# Reshaping an antibody interface against a PTS EIIB domain

The starting design was an antibody Fv set against the PTS EIIB type-2 domain-containing protein from Aeromicrobium. Its light chain lay along a helical face of the target, while its heavy chain reached the adjoining loops and both termini. All structures and outcomes described here were computed from models of the interface, not measured.

Target: MNEKLLVVCGTGMGSSMILKMMVDQVVGAQKLPFDVSSDLASGARSSGADVIVAGLDLAPTLTNVPATVIGIKNILDKAEIASALEEYLASKSDGED

Starting design: VH: QVQLQQSGAELVKPGASVKLSCKASGYTFTDDPIYWVKQRPGQGLEWIGEIYPDKGDTNFNEKFKSKATLTVDKSSSTAYMQLSSLTSEDSAVYYCTRGYPMKYWGQGTLVTVSA VL: DIQMTQSPASLSVSVGETVTITCRASENIITSLAWYQQKQGKSPQLLVYAASKLKDGVPSRFSGSGSGTQYSLKINSLQSEDFGSYYCQHSAELPYTFGGGTKLEIK

Residues are numbered sequentially along each chain, without an antibody numbering scheme. Each mutant was built on the running best, initially the starting design, and compared with it.

## 1. Light S32G

The swap light S32G was predicted to be severely damaging. This CDR-L1 serine had hydrogen-bonded to target Q30 and E86, and the mutant could not be placed reliably. Glycine lacks the hydroxyl and loosens the backbone, either of which may have mattered.

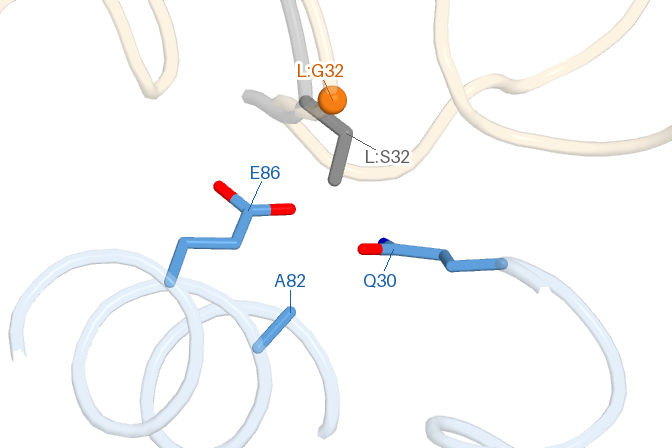
Light S32G beside target Q30, A82 and E86, with the old side chain gray, the new one orange and target residues blue. These views use one predicted model apiece and draw its polar contacts as dashes; the text follows the consensus of the predictions, so the two can differ.

## 2. Light K53R

With light K53R, the modelled interface deteriorated. The CDR-L2 lysine had rested against target E87 in a salt bridge. Arginine kept the charge but left the binding mode uncertain, suggesting that charge alone was insufficient.

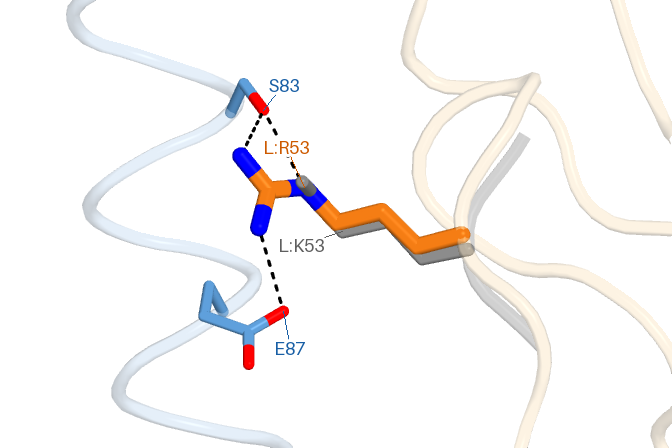
Light K53R with target S83 and E87.

## 3. Heavy R98H and light K53M

Combining heavy R98H with light K53M had a strongly negative predicted effect. Heavy R98, in CDR-H3, had formed a salt bridge with target E96, as light K53 had with target E87. Both replacements are largely uncharged, and no dependable arrangement emerged, but their effects could not be separated.

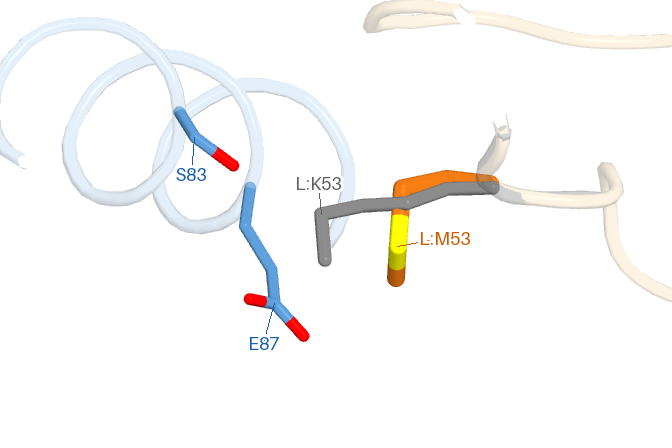
Light K53M, laid onto the earlier pose, with target S83 and E87.

## 4. Heavy N59Q and heavy K103N

Heavy N59Q and K103N together made the modelled interface much worse. Heavy N59, in CDR-H2, had no lasting contact, whereas heavy K103, in CDR-H3, lay against target S93 and paired with target D94. Losing that charge could explain the mutant's uncertain placement, though neither swap was tested alone.

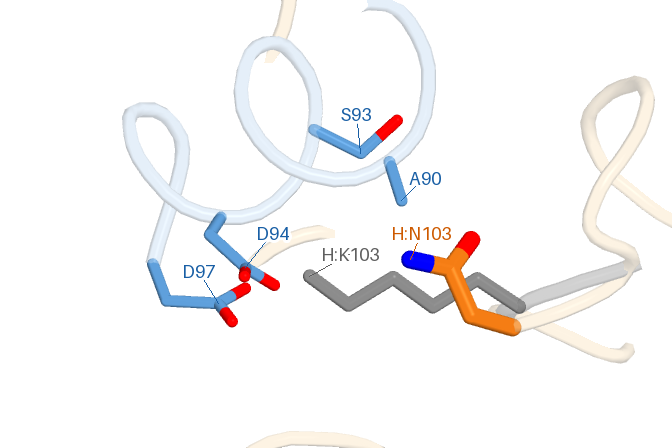
Heavy K103N, laid onto the earlier pose, with target A90, S93, D94 and D97.

## 5. Light K53Y and light Y96H

The pair light K53Y and Y96H was predicted to be tolerated, with no clear gain. Light Y53 met target L76 instead of E87, and light H96, in CDR-L3, lost the tyrosine's hydrogen bond to the target Q30 backbone. The antibody sat differently, so this said little about either swap in the original orientation, and the mutant was not kept.

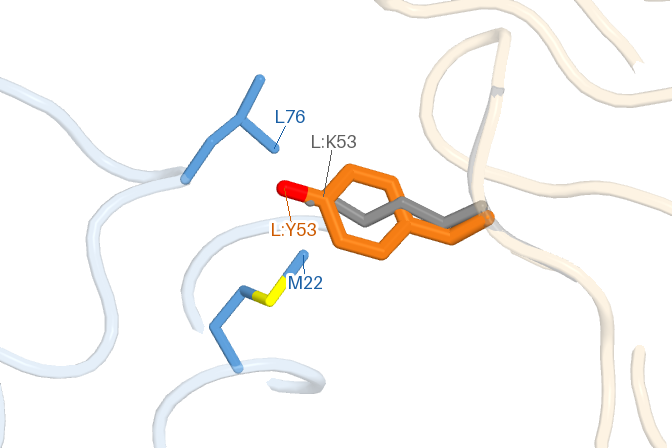
Light K53Y with target M22 and L76, the old binder laid onto the new pose.

## 6. Heavy P101Y

The predicted effect of heavy P101Y was sharply negative. The proline had no persistent target contact, yet the mutant found no convincing position. Its rigid ring may have shaped CDR-H3, where neighboring heavy Y100 lay against target L32, E86 and L89.

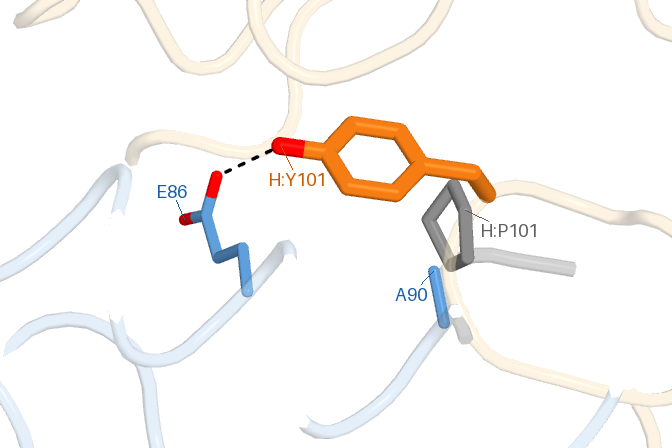
Heavy P101Y with target E86 and A90.

## 7. Light A92M

Light A92M caused the modelled interface to deteriorate greatly. The CDR-L3 alanine had only grazed target A29 and Q30, and with methionine the complex became uncertain. A larger side chain may have crowded this edge.

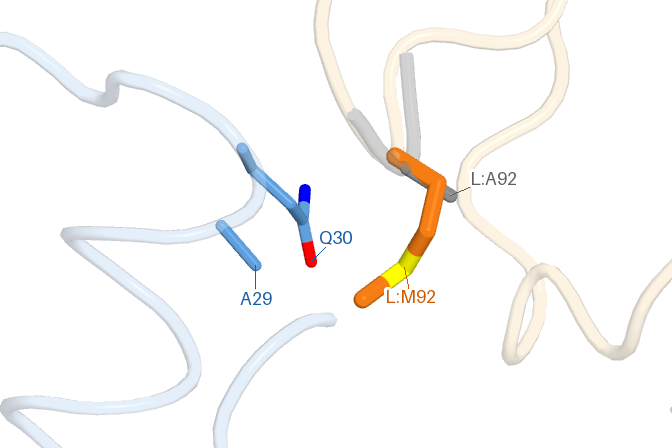
Light A92M, laid onto the earlier pose, with target A29 and Q30.

## 8. Heavy D31E

Heavy D31E left the modelled interface about as good as before. Both acids made only glancing contact from CDR-H1 with target M1 and K92. Heavy D32 no longer sat near the like charge of target E96, but no clear benefit followed, and the swap was dropped.

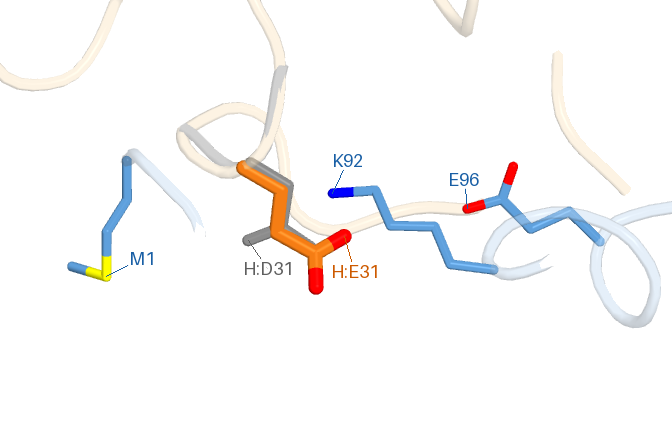
Heavy D31E with target M1, K92 and E96.

## 9. Heavy P33Y

The swap heavy P33Y was predicted to be highly damaging. This CDR-H1 proline had brushed target P33, and the mutant had no trustworthy placement. Added bulk or lost rigidity could have disturbed the loop, including the salt bridge from heavy D32 to target K92.

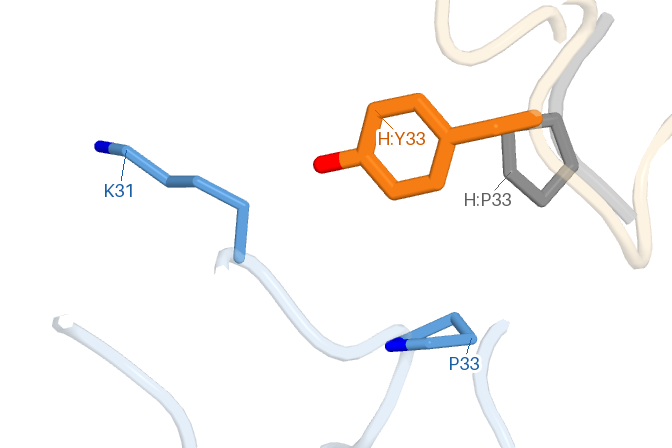
Heavy P33Y with target K31 and P33.

## 10. Heavy Y27A and heavy Y104F

With heavy Y27A and Y104F, the modelled interface improved, and this mutant became the running best. Heavy Y27, in CDR-H1, had skimmed target E96, while alanine made no steady contact. Heavy Y104, in CDR-H3, had hydrogen-bonded to target D97 and the S93 backbone; phenylalanine, lacking the hydroxyl, simply leaned on S93.

Heavy Y100 gained a backbone hydrogen bond to target S93. Target E96 lost both its salt bridge with heavy R98 and its unfavorable proximity to heavy D32. The target's acidic tail may have settled more comfortably, but neither swap could be credited alone.

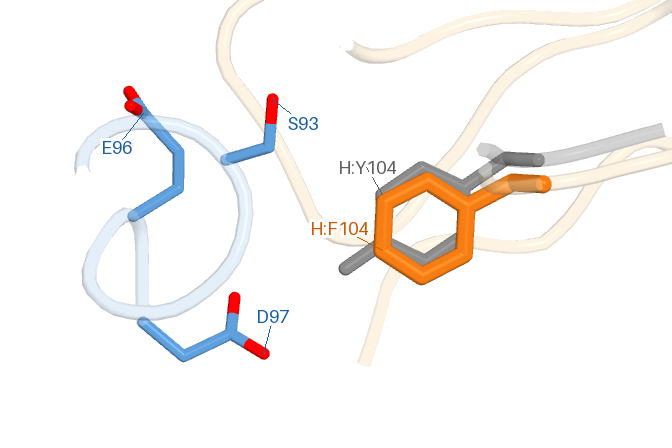
Heavy Y104F with target S93, E96 and D97.

## 11. Light Y96R

Light Y96R was predicted to be strongly advantageous and was carried forward. Arginine preserved the hydrogen bond to the target Q30 backbone, and heavy N59 came to rest against target K31. Meanwhile, hydrogen bonds from heavy D31 to target M1 and from light S32 to target Q30 disappeared, as did light K53's packing against target E87.

A long, charged hydrogen-bond donor may suit a backbone carbonyl especially well, although the contacts did not explain the size of the gain.

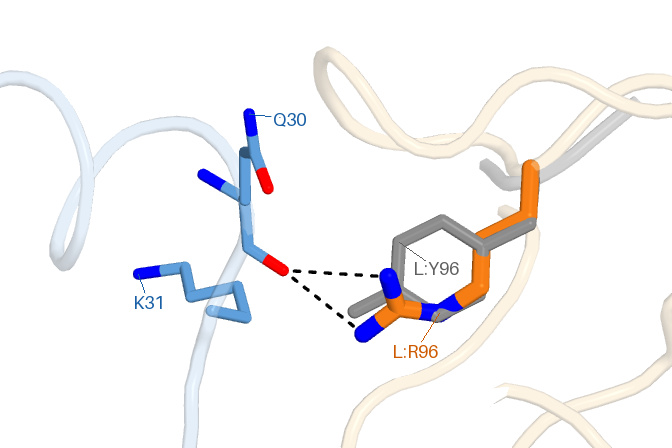
Light Y96R with target Q30 and K31.

## 12. Light A92V

For light A92V, the predicted effect was negative. Valine, like alanine, made only marginal contact with target A29 and Q30. Together with the methionine result, this suggested that extra bulk here strained the loop without adding useful packing.

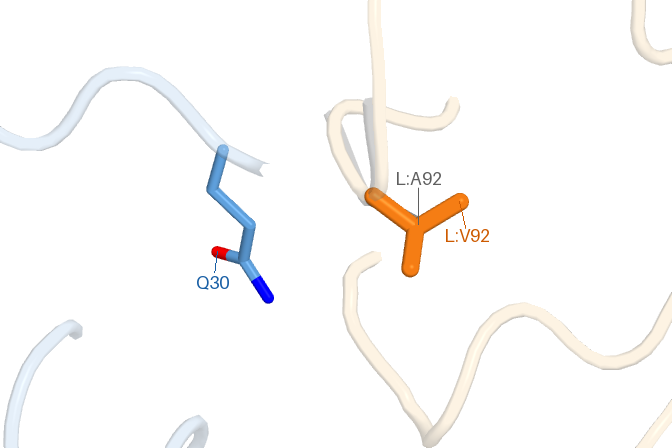
Light A92V with target Q30.

## 13. Heavy G26A

Heavy G26A was predicted to be tolerated but offered no advantage, so the running best stood. Glycine's faint contact with target D94 vanished, while light K53 again lay against target E87. This CDR-H1 position appeared peripheral.

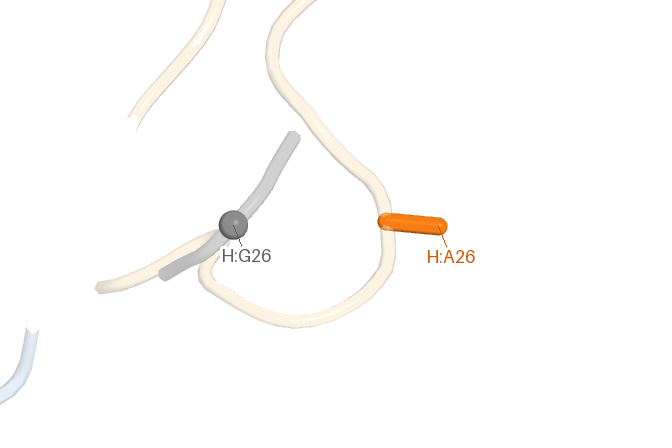
Heavy G26A, the old binder laid onto the new pose, with no target residue close enough to draw.

## 14. Light K53P

The modelled interface deteriorated with light K53P. In the running best, lysine only lightly touched target S83 and E87. Proline sat against E87, but it cannot complement that charge and restricts the backbone, which may have outweighed the closer contact.

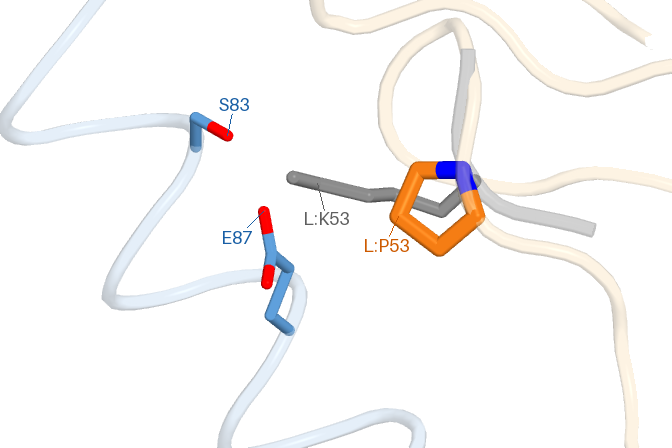
Light K53P with target S83 and E87.

## 15. Heavy Y100W

Heavy Y100W had a positive predicted effect and gave a new running best. Tryptophan retained the packing against target L32, E86 and L89, with a hydrogen bond to E86 replacing the backbone bond to target S93. Its broader ring probably covered the leucines better while offering an NH to the acid.

Elsewhere, heavy P33 settled against target P33, light S32 recovered its bond to target Q30, and light K53 closed in on target E87.

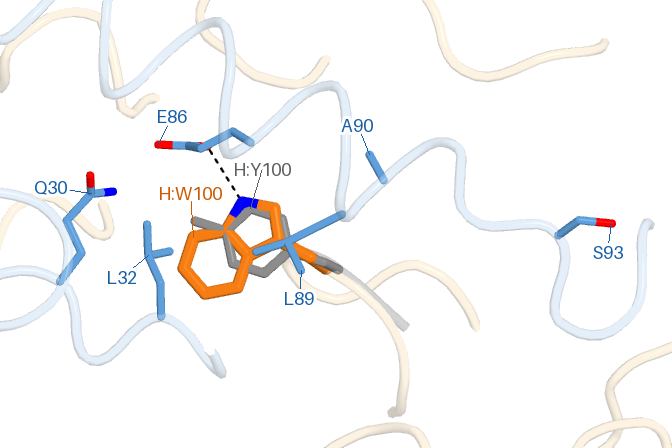
Heavy Y100W with target Q30, L32, E86, L89, A90 and S93.

## 16. Light Y49L

The framework swap light Y49L was predicted to be neutral and was not retained. Tyrosine had covered target E87 and A90; leucine reached only A90, and light K53 lost its salt bridge. New contacts, including light A50 against target S83 and heavy F104 against target S93, may have compensated. Near target D94, a like-charge approach from light D56 replaced one from heavy D32.

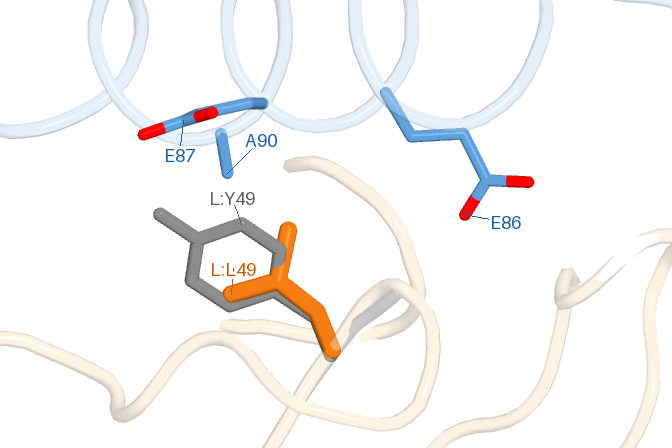
Light Y49L with target E86, E87 and A90.

## 17. Light R96Q

Light R96Q was predicted to be very damaging. The shorter, neutral glutamine lost the hydrogen bond to the target Q30 backbone, and heavy D31 lost its backbone bond to target K92. A new salt bridge between heavy K103 and target D94 did not make up the difference. Reach probably mattered, since tyrosine and arginine made the Q30 bond while histidine and glutamine did not.

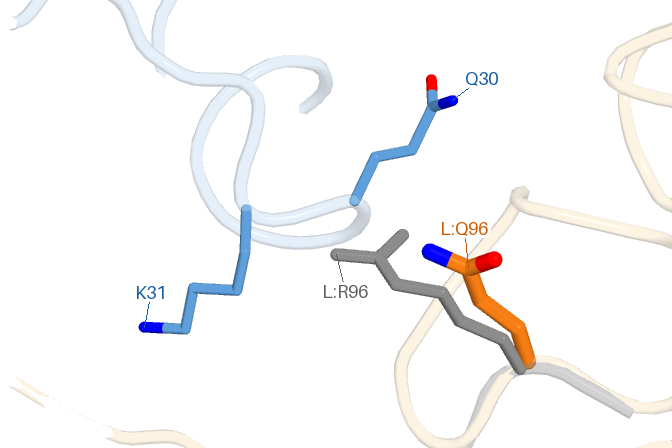
Light R96Q with target Q30 and K31.

## The final design and the target's preferences

The best design overall was mutant 15, carrying heavy Y27A, Y100W and Y104F with light Y96R. Its interface was confidently modelled and predicted to be far better than the starting one.

Final design: VH: QVQLQQSGAELVKPGASVKLSCKASGATFTDDPIYWVKQRPGQGLEWIGEIYPDKGDTNFNEKFKSKATLTVDKSSSTAYMQLSSLTSEDSAVYYCTRGWPMKFWGQGTLVTVSA VL: DIQMTQSPASLSVSVGETVTITCRASENIITSLAWYQQKQGKSPQLLVYAASKLKDGVPSRFSGSGSGTQYSLKINSLQSEDFGSYYCQHSAELPRTFGGGTKLEIK

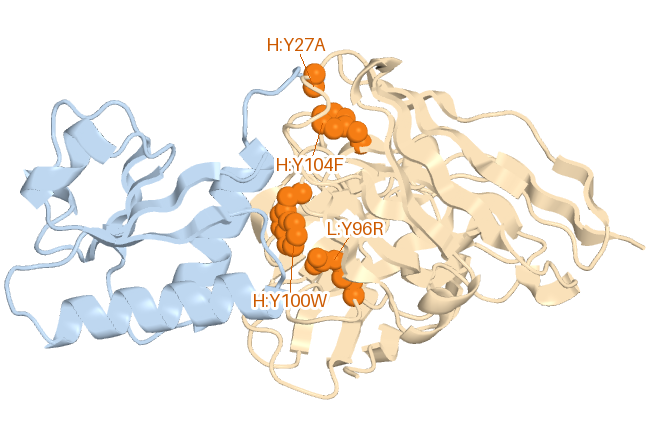
The final complex, with the target pale blue, the binder pale orange and side chains that differ from the start as orange spheres.

The predictions favored two anchors: a long, positively charged donor at light 96 for the target Q30 backbone, and a broad aromatic donor at heavy 100 for target L32, E86 and L89. Around these, they favored serine at light 32 for target Q30 and E86, and lysine at light 53 beside target E87. Heavy D32 and Y52 held target K92 and K31–P33 in the final model, though neither was varied. Near the target's acidic tail, heavy A27 and F104 were favored as a pair.

The predictions argued against enlarging light A92, replacing heavy P33 or P101 with tyrosine, removing the light S32 hydroxyl, or shortening light R96 to glutamine.